Biochemist: The target is a metazoan protein, putative 2'-deoxynucleoside 5'-phosphate N-hydrolase 1.

Target sequence: MSSELKIYFAGSMRGGRNDIDIYYKIIENLKQYGQVLTEFVGDKTVDCEVAPVLDEISIHDRDVSMLEKCNCVIAEVTQPSLGVGYEIGRAVAMKKPVFCLYRPQQGKLLSAMIRGADNGSTFKVTDYNDVSEVPELLKDYLHLLNSL

Starting minibinder: GLTKEEKIAILRFAISENERELVMAKAAKADAKEAGDKAAYQYWKDDIAEIRSNLEQLRDYLEEVLASN

This is the structural model for those sequences.
Amino acid sequence: MSSELKIYFAGSMRGGRNDIDIYYKIIENLKQYGQVLTEFVGDKTVDCEVAPVLDEISIHDRDVSMLEKCNCVIAEVTQPSLGVGYEIGRAVAMKKPVFCLYRPQQGKLLSAMIRGADNGSTFKVTDYNDVSEVPELLKDYLHLLNSL
Amino acid sequence: GLTKEEKIAILRFAISENERELVMAKAAKADAKEAGDKAAYQYWKDDIAEIRSNLEQLRDYLEEVLASN
């Protein structure tokens, strides 16, 4: 009984190899539940070399269009990113469910604008320590969405 | 799962974003030096070091993915 979910994935590109490896694992897991939309994952948009002349308005409008089409947003919020924060803010304004995954960092805090948005249902922030925890966290969240 | 091509695309995007940020951080460091702002100078110096470390990791990872079958 599946409607095919369209899942927007947001992740900061300011991290290193470990962050990219985590994003790979999240995206691979999300593909089991539906179509994954991102700036850089999507058959036609990702497979094309980004034209050097694609302007910032077109990039923005393409990404906002994907947010408008999606059923939910999964965001990895460990590394700070204005882009990820903007995408989350737009998703909330569009009434899209948002699930944030955060890996605690010694001496750092997740922004109160993100952590304080947690209402236990349509916006959730969950801390994890190892990427092996993520498949179960995603399963639980996506099952919750199906019951709303 | 992810194809080799998808992994390459994600890595190339991440490298490109960090290269853009490196340019901006270097300019901000130069402005702080000209202004005599020691705290801002140190902040950008540390940021540049972090960006360079991440770029090294990402470029090494990209070479690894490109060499895989």
């Amino acid at each position: 009984m599946s409607s095919e979910l369209k899942i927007y994935f947001a992740g900061s590109m300011r991290g290193g190899r470990n962050d990219i490896d985590i994003y790979y694992k999240i995206i691979e897991n999300l593909k089991q539940y539906g179509q994954v939309l991102t700036e850089f994952v999507g058959d036609k948009t990702v497979d094309c070399e980004v034209a050097p002349v694609l302007d910032e308005i077109s990039i923005h409008d393409r990404d906002v269009s994907m947010l408008e089409k999606c059923n939910c947003v999964i965001a990895e919020v460990t590394q700070p990113s204005l882009g990820v924060g903007y995408e989350i803010g737009r998703a909330v304004a569009m009434k899209k469910p948002v699930f944030c995954l955060y890996r605690p960092q010694q001496g750092k805090l997740l922004s109160a604008m993100i952590r304080g948005a947690d209402n236990g249902s349509t916006f959730k922030v969950t801390d994890y320590n190892d990427v092996s925890e993520v498949p179960e966290l995603l399963k639980d969240y996506l099952h919750l969405l199906n019951s709303l | 799962g992810l194809t080799k091509e998808e992994k390459i695309a994600i890595l190339r995007f991440a490298i490109s974003e960090n290269e853009r940020e490196l340019v901006m951080a270097k300019a901000a460091k130069a402005d702080a030096k000209e202004a005599g702002d020691k705290a801002a100078y140190q902040y950008w110096k540390d940021d540049i070091a972090e960006i360079r470390s991440n770029l090294e990791q990402l470029r090494d990872y990209l070479e690894e993915v490109l060499a895989s079958n």

Structural biologist: All the structures and binding effects here are model predictions, so experiments could show something different.

Biochemist: What does Phe13→Tyr/Glu21→Phe do in the binder's first helix?

Structural biologist: It outperforms the start in silico, and both mutations carry forward. Tyr13 keeps the ring's contacts with target Met13, Glu39 and Phe40, and adds a hydrogen bond to Glu39. Phe21 gives up a salt bridge to target Arg14 but lies against both that residue and Met13, whose long side chains plausibly suit a flat ring. Either mutation could account for the gain.

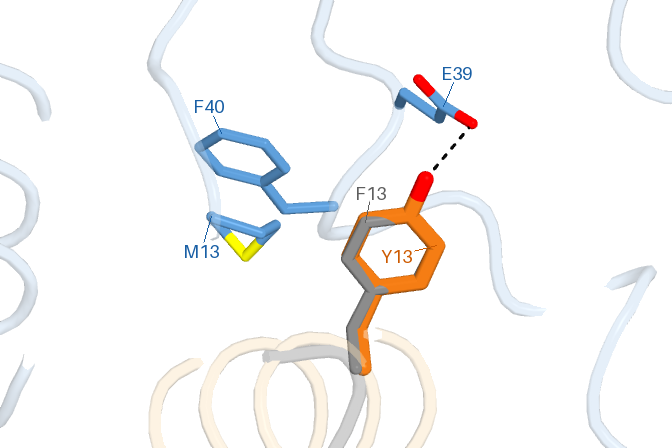
Phe13→Tyr is shown near target Met13, Glu39 and Phe40, with the old side chain gray, the new one orange and the target's residues blue. The close-ups each come from a single predicted structure, whose polar contacts are dashed; the text follows the consensus of the predictions, so the two can differ.

Biochemist: And Asn54→Gln/Tyr61→His, in the second helix?

Structural biologist: The calculation strongly disfavors it against the best design so far, and yields no reliable pose. Asn54 ordinarily hydrogen-bonds to the backbone of target Arg14, while Tyr61 spans target Arg17, Ile20, Asp21 and Tyr24 and hydrogen-bonds to Asp21. A longer amide or a smaller ring might spoil those fits.

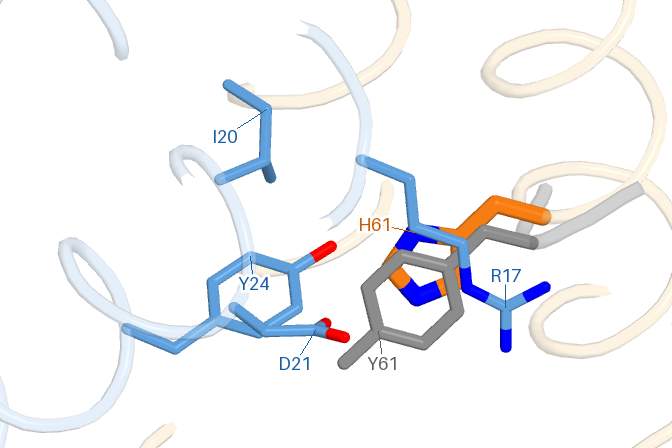
Tyr61→His is shown with target Arg17, Ile20, Asp21 and Tyr24.

Biochemist: How does Phe21→Gln/Glu64→Asp compare?

Structural biologist: It underperforms in silico. Gln21 hydrogen-bonds to target Arg14 but loses the ring's packing there and against Met13. Asp64, in the second helix, preserves the salt bridge to target Arg17, so I suspect the missing ring.

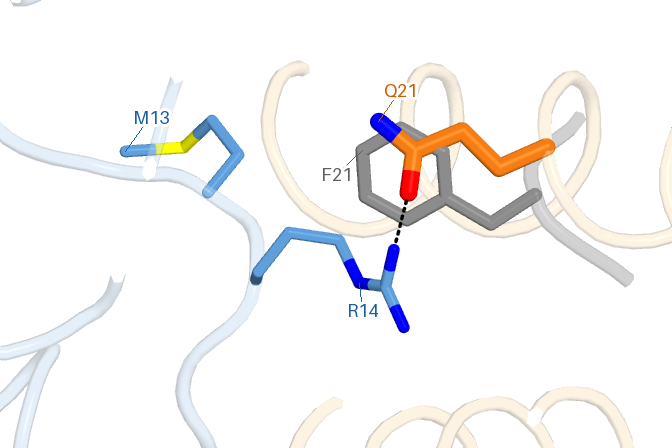
Phe21→Gln is shown beside target Met13 and Arg14.

Biochemist: What about Leu2→Ile/Asn54→Thr?

Structural biologist: The calculation rates it about level, so neither mutation is kept. In the binder's N-terminal loop, Ile2 covers target Tyr24, Ile27 and Glu28 just as leucine does. Thr54 loses the backbone hydrogen bond and only grazes target Arg14, Gly15 and Gly16, suggesting that this bond is dispensable.

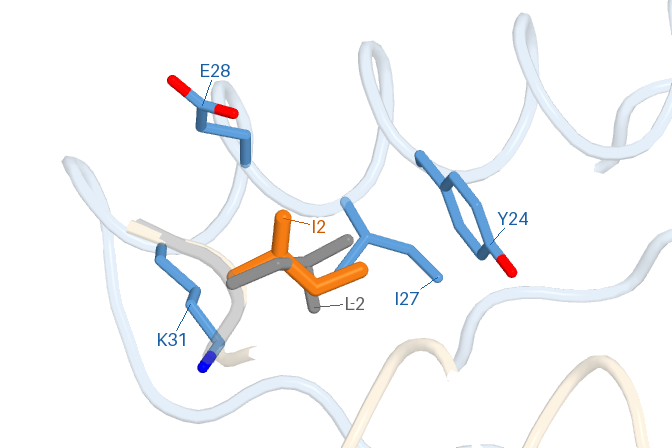
Leu2→Ile is shown with target Tyr24, Ile27, Glu28 and Lys31.

Biochemist: Where does Leu2→Ala/Phe21→Leu land?

Structural biologist: It underperforms by a wide margin in silico. Ala2 no longer reaches the target helix, and Leu21 retains target Arg14 but not Met13. Binder Lys7 also loses its backbone hydrogen bond with target Tyr24, Leu11 loses touch with that ring, and Glu6 ends up near the like-charged target Glu28. The binder's N-terminal end seems to loosen, though both mutations may contribute.

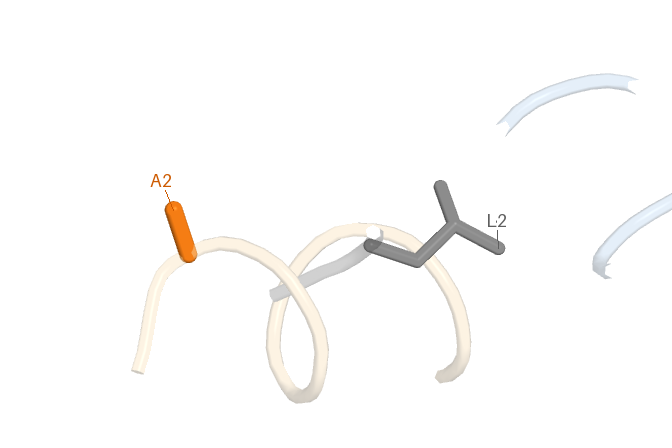
Leu2→Ala is shown with the old binder laid onto the new pose and no target residue close enough to draw.

Biochemist: What happens with Asn54→Leu/Gln57→Ser?

Structural biologist: It is heavily disfavored by the calculation. Leu54 touches target Arg14 and Gly16 but cannot hydrogen-bond through its side chain. Ser57 loses glutamine's bond to the backbone of target Arg17, and binder Leu58 parts from target Ile20. Since threonine is tolerated at 54, leucine's bulk or the shortening at 57 seems a likelier cause than losing asparagine's bond.

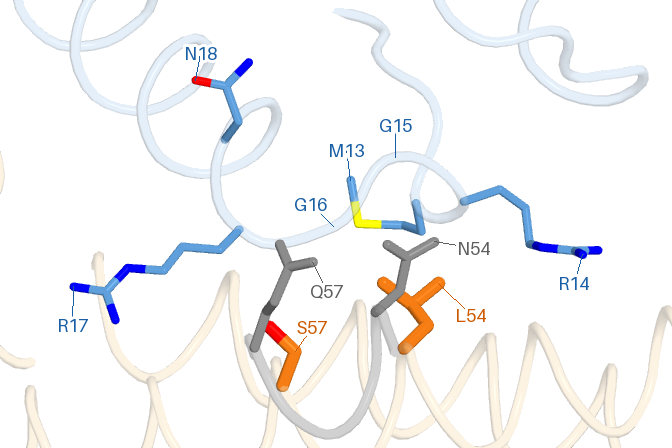
Asn54→Leu/Gln57→Ser is shown along the target stretch from Met13 to Asn18.

Biochemist: And Phe21→Tyr/Glu64→Lys?

Structural biologist: This mutant sharply underperforms in silico. Lys64 replaces the salt bridge to target Arg17 with a positive charge close to that arginine, which probably repels it. Tyr21 also keeps only target Arg14, losing Met13, so charge may not be the whole explanation.

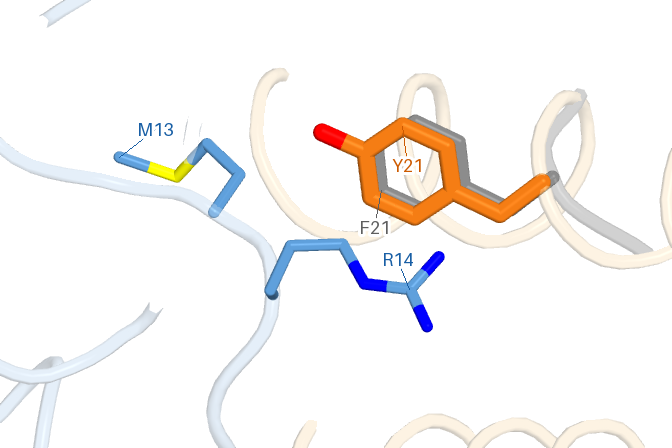
Phe21→Tyr is shown beside target Met13 and Arg14.

Biochemist: What comes of Lys7→Arg/Ile10→Gln, in the first helix?

Structural biologist: The calculation strongly disfavors it and cannot place the binder with confidence. In the best design so far, Lys7 rests against target Tyr24, and Ile10 nestles among target Ile20, Tyr24, Phe40 and Val41. A polar amide would probably suit that hydrophobic patch poorly, but Arg7 could matter too.

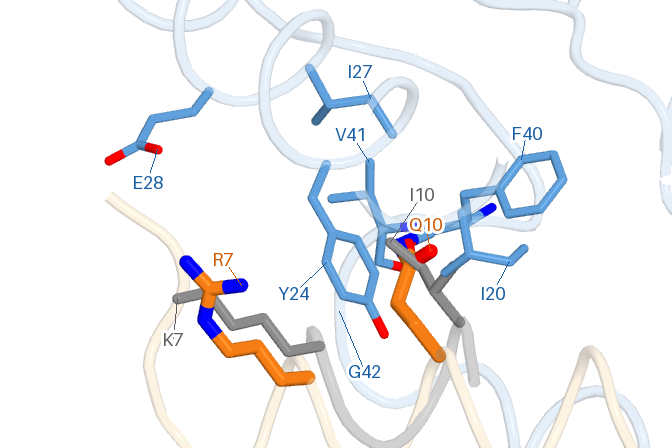
Ile10→Gln and Lys7→Arg are shown with target Ile20, Tyr24, Ile27, Glu28, Phe40, Val41 and Gly42.

Biochemist: How about Lys7→Ile/Glu64→Gln?

Structural biologist: It underperforms severely in silico, with no dependable pose to inspect. Branched isoleucine may not fit against target Tyr24 as flexible lysine does, and neutral Gln64 cannot form a salt bridge with target Arg17. I can't separate those possibilities.

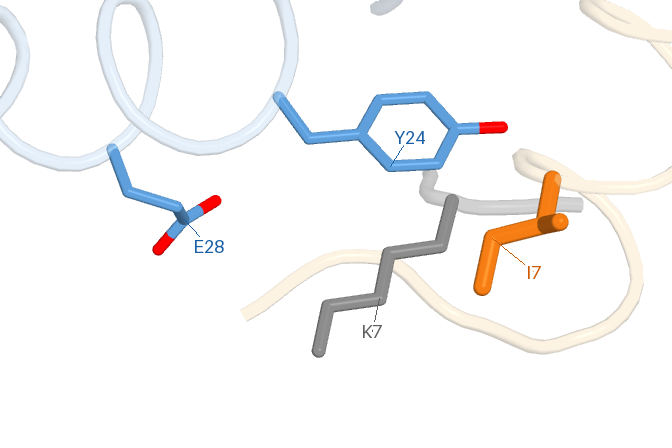
Lys7→Ile is shown near target Tyr24 and Glu28.

Biochemist: What does Glu6→Arg/Ala9→Leu do?

Structural biologist: The calculation disfavors it. Arg6 still touches target Val41, but the charge reversal removes the salt bridge to target Lys31. Ala9 only skims target Phe40, and the larger leucine finds no lasting contact. The hydrogen bonds from binder Gly1 to Lys31 and from Tyr13 to target Glu39 also disappear, so the mutant seems to give up polar contacts for nothing in return.

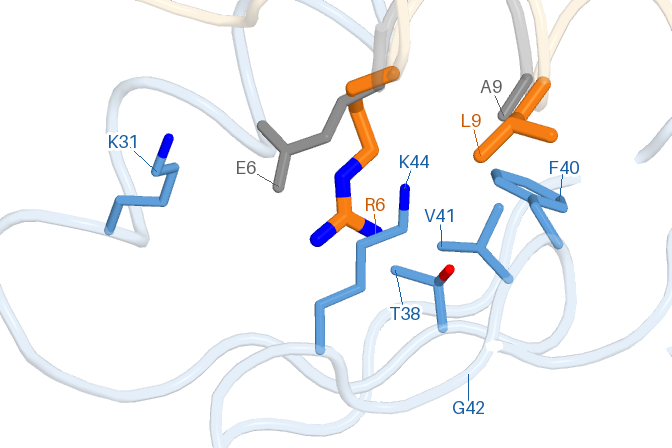
Glu6→Arg/Ala9→Leu is shown with target Lys31, Thr38, Phe40, Val41, Gly42 and Lys44.

Biochemist: And Leu11→Phe/Asn54→Asp?

Structural biologist: In silico it underperforms badly, and its placement is uncertain. Leu11 normally sits against target Ile20 and Tyr24, where a rigid ring might crowd. Asp54 would bring a negative charge to the backbone of the target's Arg14–Gly16 loop, possibly facing carbonyl oxygens. Both explanations are conjecture.

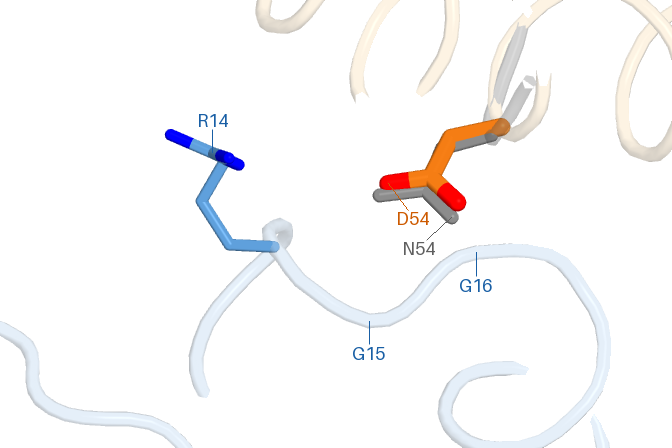
Asn54→Asp is shown with target Arg14, Gly15 and Gly16.

Biochemist: How does Ala9→Thr/Leu58→Gly fare?

Structural biologist: It is disfavored by the calculation. Thr9 picks up target Val41, but Gly58 abandons leucine's contacts with target Gly16 and Ile20. Binder Ile10 loses Ile20 too, and Asn54 trades its contact with Gly16 for a hydrogen bond to the Gly15 backbone. Glycine probably leaves a gap and may destabilize the second helix.

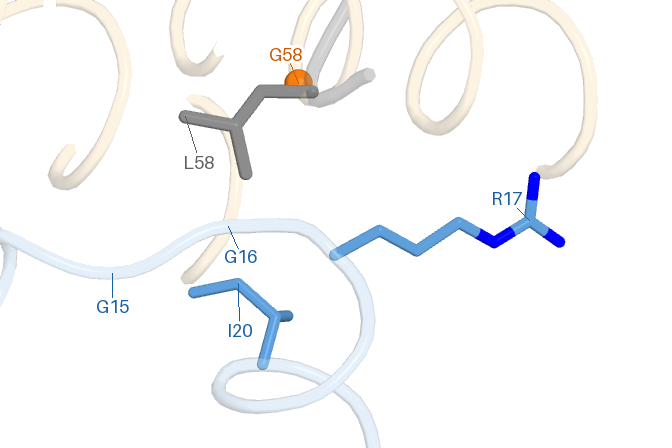
Leu58→Gly is shown with target Gly15, Gly16, Arg17 and Ile20.

Biochemist: What about Tyr13→Phe/Ile48→Val?

Structural biologist: The calculation sees essentially no difference, and the best design so far stays. Phe13 keeps the packing against target Met13, Glu39 and Phe40 without the hydrogen bond, while neither residue at 48, in the second helix, consistently touches the target. Tyrosine's hydroxyl therefore looks optional, hinting that Phe21 supplies the first mutant's gain.

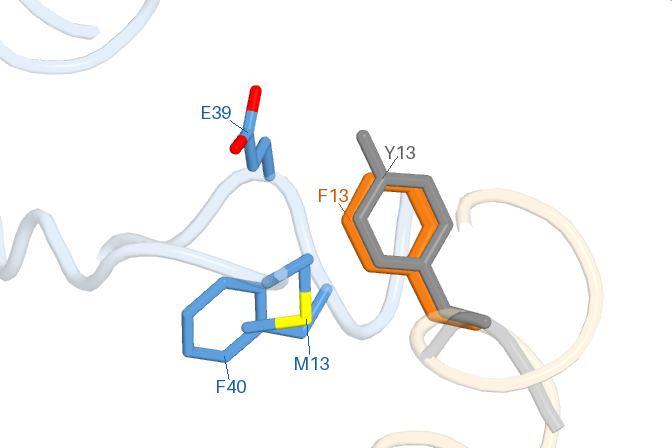
Tyr13→Phe is shown with target Met13, Glu39 and Phe40.

Biochemist: Where does Leu2→Ala/Glu6→Gln come out?

Structural biologist: It underperforms greatly in silico. Ala2 again loses the target helix, and Gln6 touches target Ile27 instead of pairing with Lys31. Binder Thr3 now meets target Tyr24, but Lys7's hydrogen bond and Leu11's contact with that residue vanish. Both Ala2 mutants share those losses, suggesting that a larger side chain at 2 holds this end in place.

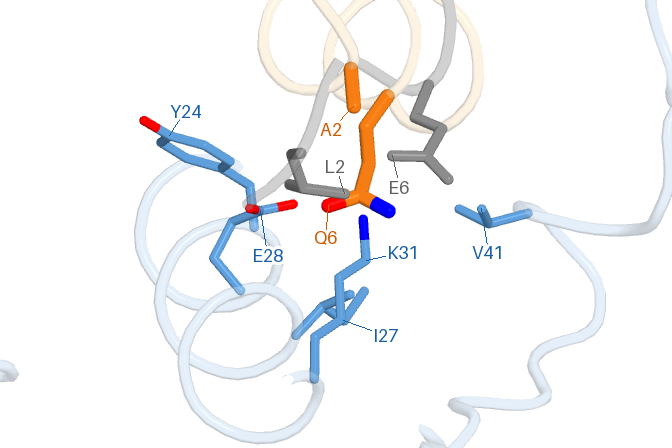
Glu6→Gln and Leu2→Ala are shown with target Tyr24, Ile27, Glu28, Lys31 and Val41.

Biochemist: What happens with Arg20→Glu/Met24→Glu, in the first helix?

Structural biologist: The calculation favors it, and it becomes the best design so far. Neither position makes a persistent target contact before or after, so the contacts don't explain the result. Extra negative charge might complement the region around target Arg14, but that is a guess.

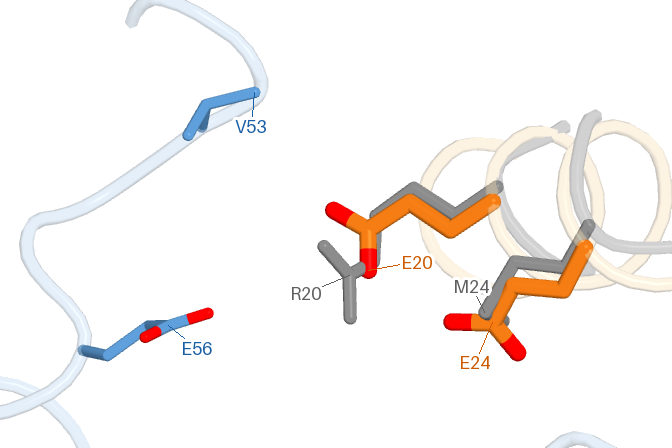
Arg20→Glu/Met24→Glu is shown with target Val53 and Glu56.

Biochemist: And Asp47→Trp/Leu58→Val, in the second helix?

Structural biologist: It outperforms the best design so far in silico, and both mutations stay. Trp47 exchanges a salt bridge to target Arg14 for contacts with target Gln79, Pro80 and Lys108, while binder Glu17 takes up pairing with Arg14. Val58 keeps target Gly16 but not Ile20, and binder Phe21 loses target Met13. A broad indole against proline and lysine is a plausible source of the gain, though Val58 may share in it.

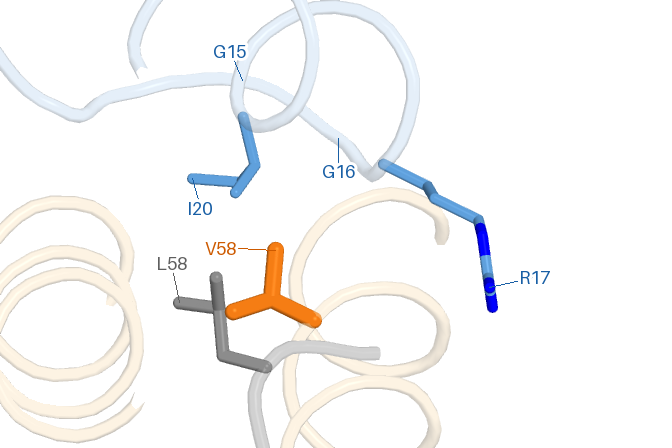
Leu58→Val is shown with target Gly15, Gly16, Arg17 and Ile20.

Biochemist: Which design is best overall?

Structural biologist: That last one, carrying Phe13→Tyr/Arg20→Glu/Glu21→Phe/Met24→Glu/Asp47→Trp/Leu58→Val. It far outperforms the start in silico, with a confidently predicted interface. In this complex, binder Phe21 lies against target Arg14 and Pro80, and binder Glu24 and Glu50 form salt bridges with target Arg14 and Lys108, respectively.

Final sequence: GLTKEEKIAILRYAISENEEFLVEAKAAKADAKEAGDKAAYQYWKDWIAEIRSNLEQVRDYLEEVLASN

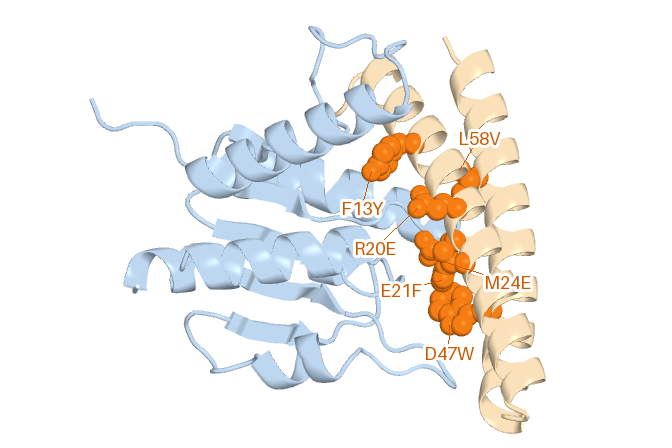
The whole final complex is shown with the target pale blue, the binder pale orange and the side chains that differ from the start as orange spheres.

Biochemist: So what does this target want from a binder?

Structural biologist: The predictions favor hydrophobic cover over the target's Ile20–Glu28 helix face and nearby Phe40 and Val41: leucine or isoleucine at binder position 2, Ile10, Leu11 and Tyr61, with Lys7 alongside. They favor rings around the target's loops, with tyrosine or phenylalanine at 13, Phe21 against Arg14 and Trp47 against Pro80.

Along the target's Gly15–Arg17 stretch, they favor a compact, neutral polar residue at binder position 54, glutamine at 57 and a small or medium aliphatic side chain at 58. Acidic side chains suit the target's positive charges, with binder Glu6 facing Lys31, Glu17 and Glu24 facing Arg14, and Glu64 facing Arg17.

The calculation argues against stripping position 2 to alanine or 58 to glycine, making 10 polar, replacing Lys7, Phe21 or Tyr61 with the alternatives tried, and putting positive charges at 6 or 64. Because every mutant carries a pair of mutations, each of these single-position preferences remains an inference.